# Fitting a minibinder around a Rieske domain loop

Picture a tryptophan sitting in a loop, between a proline and a histidine, with a broad indole ring for a partner to lean against. It is our landmark on the target, a Rieske domain-containing protein from Bacteria candidate phyla.

Here is the target, possibly just one domain of the protein: MWYTITRSDHLPLNGTLALRHHGWRVLLVRTAEGVFALEDKCPHQEQTMGGGLVEGHTISCPWHSVTVDLRTGVILKDMGFLGMPPMRVFQVREENGAILVDLPEGPPPPPPPLADD

And here is the starting minibinder, 93 residues long: SKYGYYGNLAGKAFHAARHRFTGREHRRIMRFLRAWLRAWLHDDPAEMERAFRRERHFLLRLYRRLEPVIRARSGIPREELRALRAFLERLAR

Predicted structure:
Amino acid sequence: MWYTITRSDHLPLNGTLALRHHGWRVLLVRTAEGVFALEDKCPHQEQTMGGGLVEGHTISCPWHSVTVDLRTGVILKDMGFLGMPPMRVFQVREENGAILVDLPEGPPPPPPPLADD
Amino acid sequence: SKYGYYGNLAGKAFHAARHRFTGREHRRIMRFLRAWLRAWLHDDPAEMERAFRRERHFLLRLYRRLEPVIRARSGIPREELRALRAFLERLAR
Repeated sequence: MWYTITRSDHLPLNGTLALRHHGWRVLLVRTAEGVFALEDKCPHQEQTMGGGLVEGHTISCPWHSVTVDLRTGVILKDMGFLGMPPMRVFQVREENGAILVDLPEGPPPPPPPLADD
Repeated sequence: SKYGYYGNLAGKAFHAARHRFTGREHRRIMRFLRAWLRAWLHDDPAEMERAFRRERHFLLRLYRRLEPVIRARSGIPREELRALRAFLERLAR
């Protein structure tokens, strides 16, 4: 389902917005190439990437030195964490001064037990 | 580079204690981490070192204040935390 998430003018160039919508954790990122949307949890630690360093089509976590491709969610660089699955990417568009994201209907699945590594 | 290793370790350590930051401390630690991250992404050890040196006194003060919380919550082995403290102390001389 397509949902209106926020106003376009709330997301500056190379900026991030971390928010919740219907239980989903959504990270919005604006780049020179456009707006991207990901599920806002790193798989290995489930922490927000809000406030991360945006460069080109990448975002890097300031706390754990992880770099993610915004187009695909693929982990591009880390400090030796291997086998991390891609971050979930959502479809996103801008219309009439608003940012819309295509989110699954219903709540997100609960986190795995003891998944805190 | 030691500034790569210790930058990552510092980020993990301070993350464990982030709920105890003041607003000013949060802004200042984020400024350091973002500068260090940019240098790390570009494989620039000299810029990683410069990021550390700009904030060396702040980083040591913050680490010392929050060390009990960092020890209790970070999951980082004690020997690595001792090394991090020693690194920050040498840097702030």

Every structure and outcome here is computed, and none is measured.

The landmark is target W63, flanked by P62 and H64, with strand residues L53, E55, S60, S65 and T67 nearby. The binder meets this site mainly with helices 1 and 2. Each candidate makes one substitution in the incumbent, our best design so far, and is compared with it.

## 1. H15→L

We begin on binder helix 1, where H15 hydrogen-bonds to target Q47 and rests against target W63 and H64. With leucine there, the candidate ranks worse, and the prediction cannot place it reliably. A flat, polar ring probably suits these aromatic and polar neighbours better than a branched hydrocarbon does. We keep histidine.

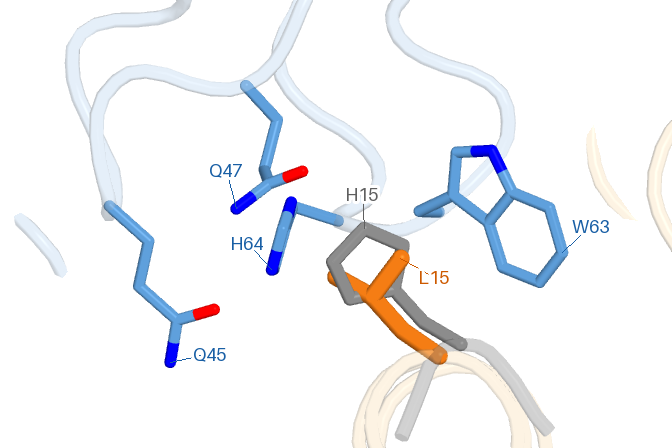
H15→L beside target Q47, W63 and H64, with the old side chain gray, the new one orange and target residues blue. In every panel, a dashed line is a polar contact in that particular model; the text goes by what most predictions agree on, which may be fewer bonds.

## 2. L37→H

Now try the reverse exchange on helix 2. Binder L37 nestles among target L53, S60 and P62. The modelled interface deteriorates, and no dependable pose emerges. Histidine likely pays a price for burying its polar nitrogens against leucine and proline, so L37 stays.

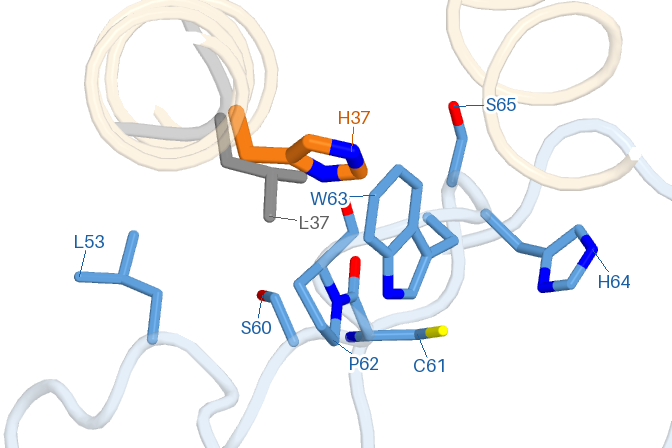
L37→H among target L53, S60, P62 and W63.

## 3. L33→I

Binder L33 leans on target W63, and isoleucine offers the same atoms, branched differently. The candidate ranks about level with the incumbent and is not adopted. I33 touches both P62 and W63, while the backbone hydrogen bond between binder K12 and target W63 disappears. Perhaps these changes offset each other, or perhaps neither matters much.

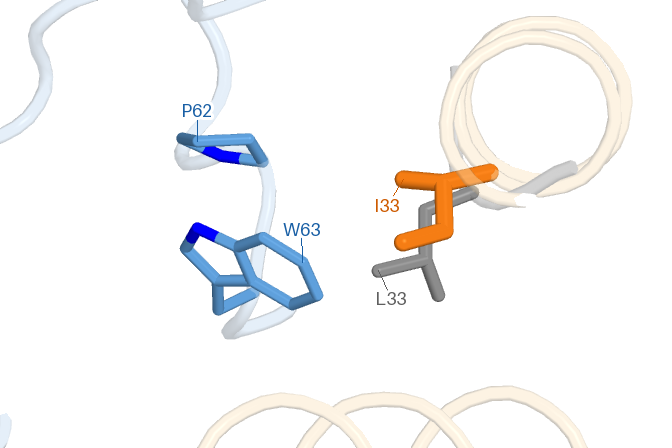
L33→I next to target P62 and W63.

## 4. R38→L

Binder R38 lies against target L53 and forms a salt bridge with target E55. Leucine in its place is predicted to weaken binding, and the pose becomes uncertain. Arginine may fit because it offers a hydrocarbon stem to L53 and a polar tip near E55, whereas leucine supplies only hydrocarbon. Arginine remains.

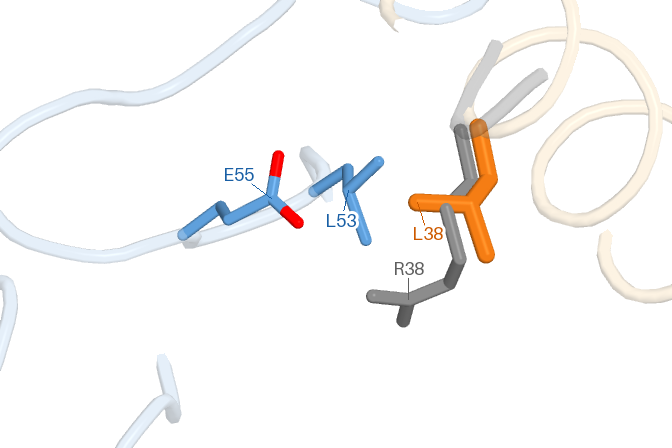
R38→L alongside target L53 and E55.

## 5. W36→R

On helix 2, binder W36 covers target S65. Swap the indole for arginine and we have a poorer predicted binder, with no trustworthy placement. A flexible, charged chain is presumably a weak stand-in for a rigid ring here, and we leave W36 alone.

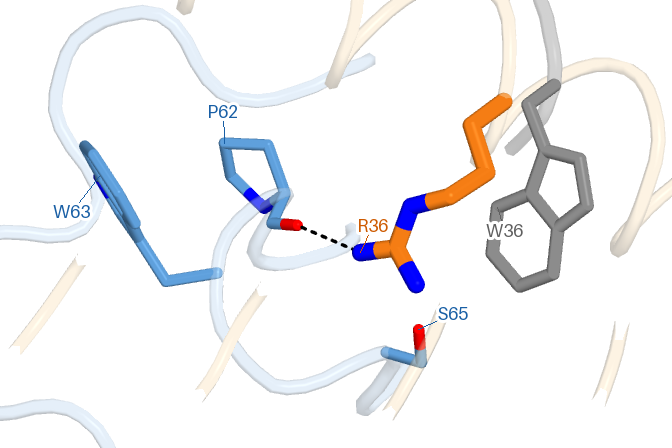
W36→R near target P62, W63 and S65.

## 6. W36→Y

What about tyrosine for that same tryptophan over target S65? By the score, there is little to choose between them, so the incumbent stands.

Y36 only grazes S65. Binder L41 gains contact with target E55, while binder H15 leaves target H64 and binder L37 leaves target L53 and S60. Taken with the arginine result, this suggests that an aromatic ring matters more than close contact with S65.

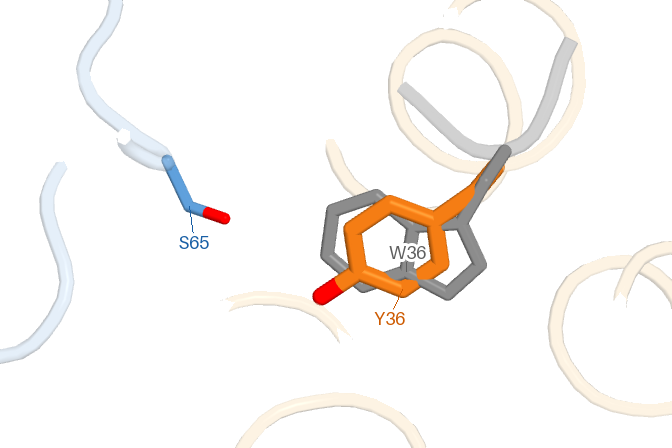
W36→Y beside target S65.

## 7. L41→N

Further along helix 2, binder L41 touches target L53 and T67. With asparagine, the modelled interface improves, and we have a new incumbent.

N41 hydrogen-bonds to target S60 and T67. Elsewhere, binder N8 settles against target S65, and binder R34 loses its hydrogen bond to the target G52 backbone. The likely lesson is that these strand hydroxyls want a polar partner: an amide can both donate and accept hydrogen bonds, and leucine can do neither.

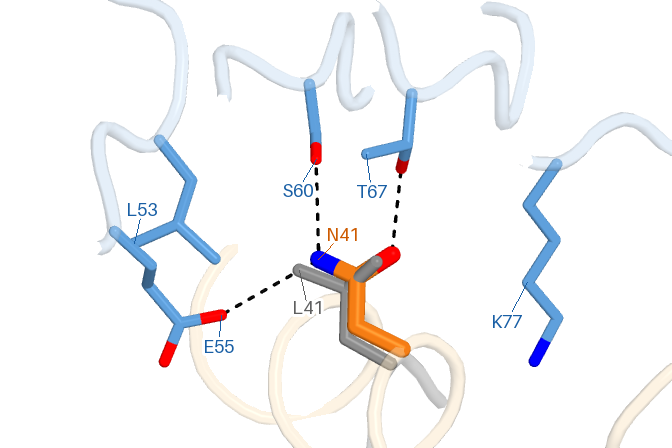
L41→N with target L53, S60 and T67.

## 8. R34→F

In the design carrying N41, binder R34 still hydrogen-bonds to the backbone of target G51. Phenylalanine here is predicted to strengthen binding greatly, and we carry it forward.

F34 lies across target G52, L53 and P62. Glycine leaves the backbone open, and leucine and proline add nonpolar surface, so a flat ring probably fits well. Notice that binder H15 loses its packing against target Q47, and binder R38 its salt bridge to target E55. That bridge is evidently dispensable in this design.

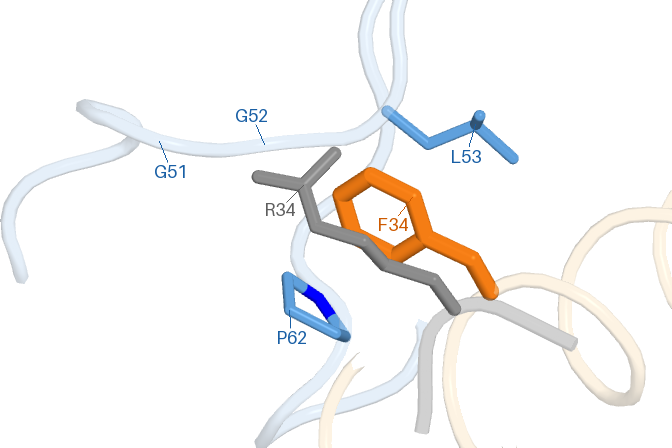
R34→F by target G51, G52, L53 and P62.

## 9. G11→N

Back on helix 1, binder G11 just brushes target P62 and W63. Give it an asparagine side chain, and the candidate ranks far worse.

N11 does hydrogen-bond to the P62 backbone. However, the backbone bond from binder K12 to target W63 goes, as does the contact of binder W36 with target S65. Glycine, which we retain, may be what lets the helix approach the loop closely.

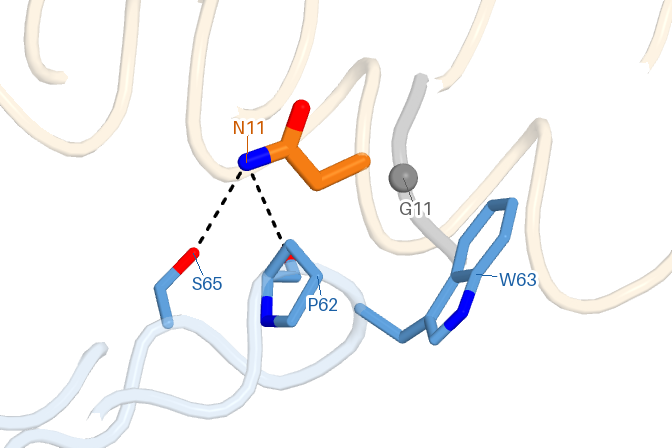
G11→N near target P62, W63 and S65.

## 10. H15→L

We revisit this substitution with N41 and F34 in place, where binder H15 has steady contact only with target W63. The candidate is inferior by the score, so histidine stays.

L15 also touches W63, and the contacts do not explain the difference. Since histidine is preferred even without its hydrogen bond to target Q47, the ring itself may matter.

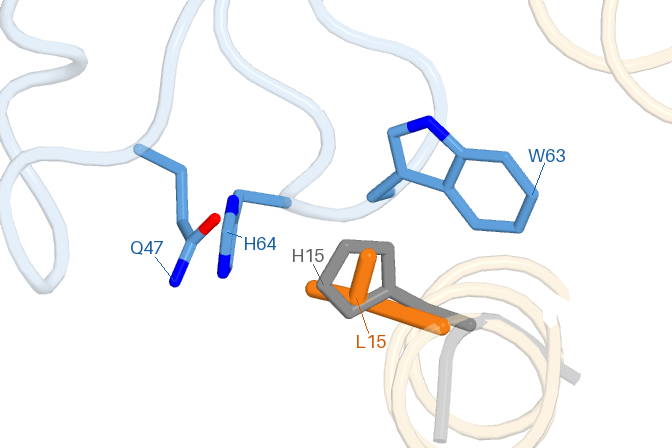
H15→L with target Q47, W63 and H64.

## 11. L33→F

Binder L33 now meets both target P62 and W63. Enlarging it to phenylalanine leaves predicted binding essentially unchanged, and we stay with leucine.

F33 keeps the same partners. Binder L37 picks up target C61, while binder F34 loses target P62. With leucine, isoleucine and phenylalanine all tolerated, this position seems to accept varied hydrophobic shapes.

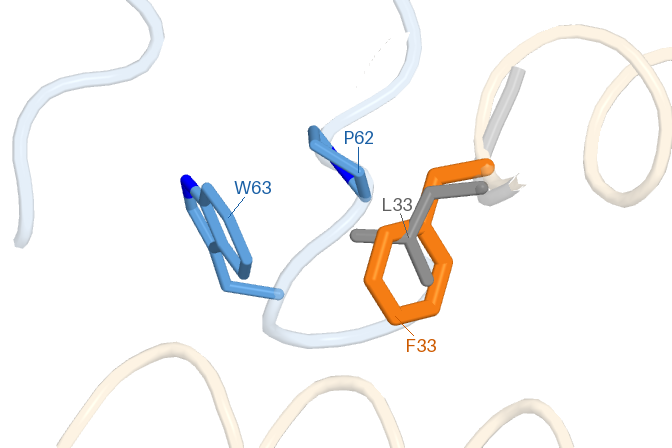
L33→F against target P62 and W63.

## 12. N41→D

Binder N41 hydrogen-bonds to target S60 and T67 and also rests against T67. Aspartate has nearly the same shape, with a negative charge. The modelled interface deteriorates sharply, leaving no reliable pose.

Aspartate lacks the amide's hydrogen-bond donor, and its charge may be costly to bury, particularly near target E55. We hold on to asparagine.

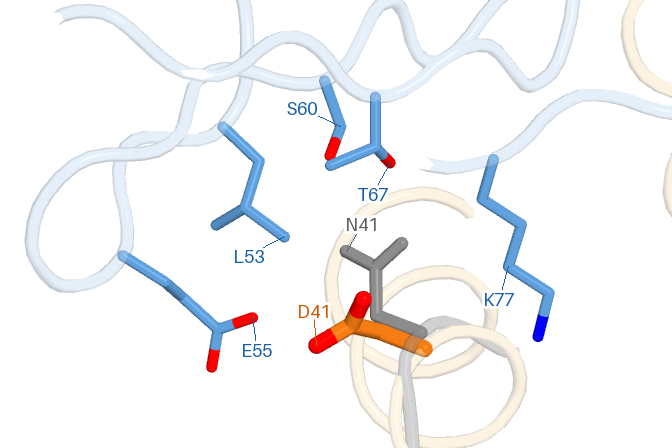
N41→D, with the variant overlaid on the earlier design's pose, near target E55, S60 and T67.

## 13. W40→T

Binder W40 spans target S65, K77, D78 and M79, and its backbone hydrogen-bonds to K77. With threonine, the candidate is a much poorer predicted binder.

The backbone bond survives, but the packing vanishes, and binder N41 no longer nestles against target T67. Threonine is probably too small to cover this stretch from strand to loop. W40 stays.

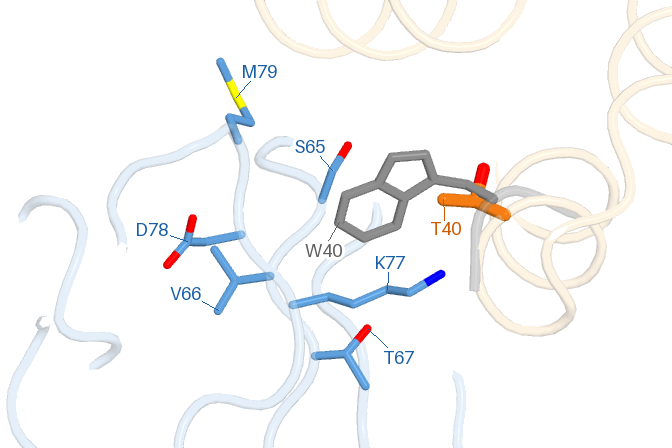
W40→T among target S65, T67, K77, D78 and M79.

## 14. K12→L

Binder K12 makes a backbone-to-backbone hydrogen bond with target W63 and lies against target H64. Leucine is predicted to weaken binding, so lysine remains.

L12 preserves both interactions, which leaves the result unexplained by contacts. Lysine's charge or reach might help, but that is conjecture.

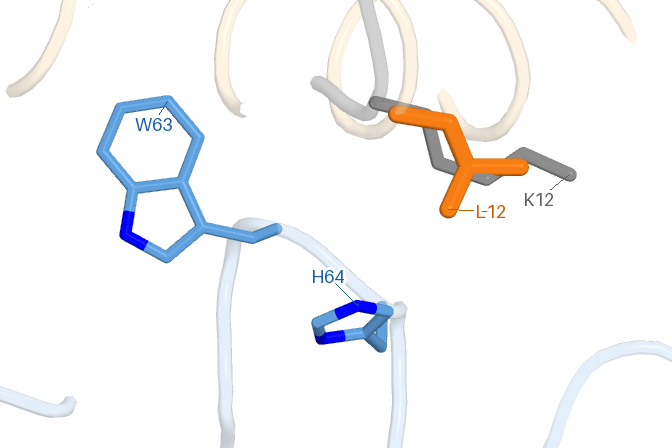
K12→L beside target W63 and H64.

## 15. R18→T

Binder R18, on helix 1, makes only glancing contact with target W63. The threonine candidate is superior by the score and becomes the incumbent.

T18 sits against W63. A short, branched side chain plausibly gives the indole a firmer surface than a long, mobile arginine does.

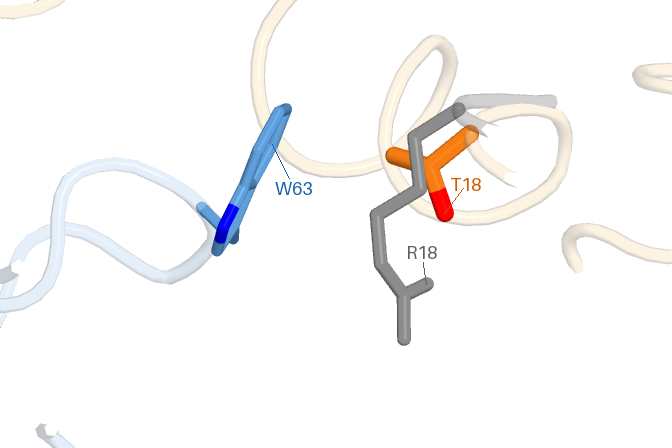
R18→T next to target W63.

## 16. A16→P

Binder A16, also on helix 1, has no lasting contact with the target. Proline here ranks much worse, and we keep alanine.

P16 reaches target W63, but binder K12 loses its backbone bond to that residue, binder T18 loses contact with it, and binder L33 leaves target P62. Proline cannot donate a backbone hydrogen bond, so it probably distorts the helix that positions K12 and T18.

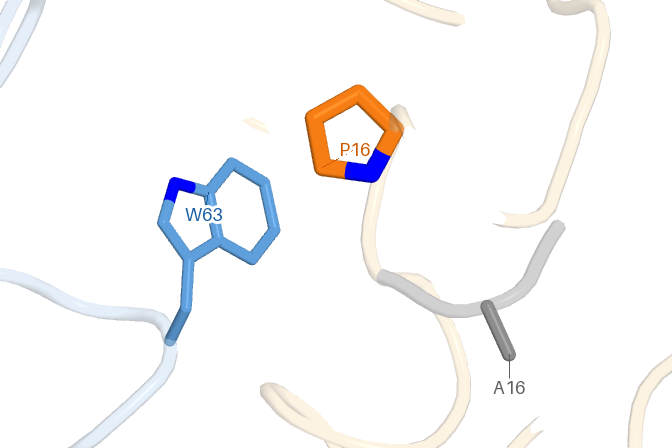
A16→P near target W63, with the old binder overlaid on the new pose.

## 17. N41→D

With T18 now present, we return to binder N41 and its hydrogen bonds to target S60 and T67. Aspartate is predicted to weaken binding severely, and the complex cannot be placed with confidence. The repeat supports the inference that this spot needs a neutral amide, so the incumbent is unchanged.

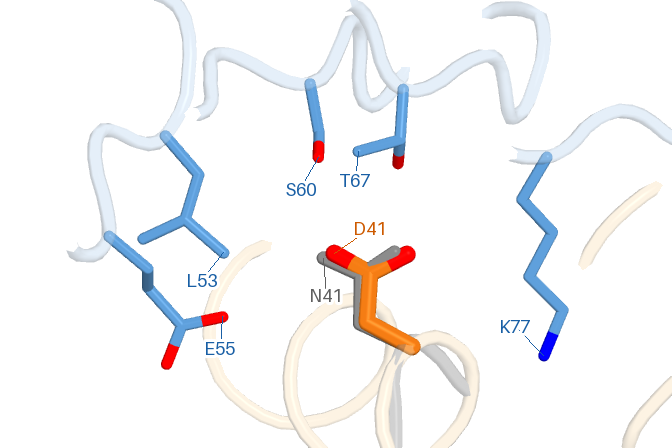
N41→D, with the variant superimposed on the earlier design's pose, beside target E55, S60 and T67.

## What this target wants from a binder

The best design carries L41→N + R34→F + R18→T. It ranks far better than the start, and its modelled interface is confident.

Here is its sequence: SKYGYYGNLAGKAFHAATHRFTGREHRRIMRFLFAWLRAWNHDDPAEMERAFRRERHFLLRLYRRLEPVIRARSGIPREELRALRAFLERLAR

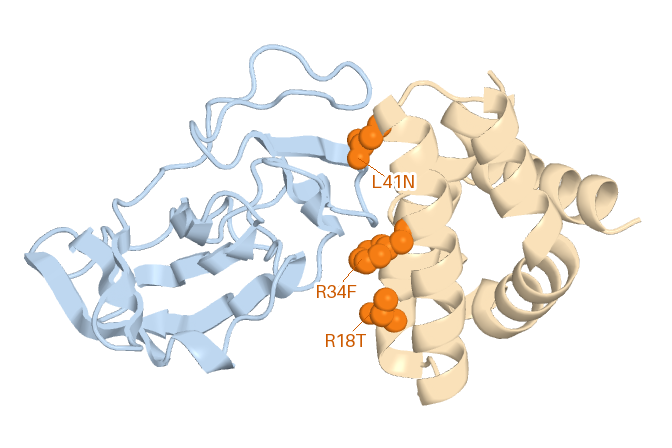
The whole final complex, with the target pale blue, the binder pale orange and side chains that differ from the start as orange spheres.

The predictions favor surrounding target W63 from both helices, here with binder H15, T18, M30 and L33. Position 15 prefers histidine to leucine, position 18 suits compact threonine, and position 33 accepts several hydrophobic side chains. Lysine is preferred to leucine at 12, where the backbone bonds to W63.

Against target G52, L53 and P62, the models favor an aromatic ring at binder 34, with leucine at 37 and arginine at 38 alongside. Target S60 and T67 call for a neutral amide at 41. Toward target S65 and the K77–M79 loop, the preference is for an aromatic at 36 and a broad tryptophan at 40. Binder N8 hydrogen-bonds to S65 and binder D43 pairs with K77, although neither is varied here.

Finally, the predictions argue against added bulk at glycine 11, proline at 16, arginine at 36, histidine at 37, a small residue at 40 and a negative charge at 41. They favor side chains that match the local surface while leaving the helices free to sit close.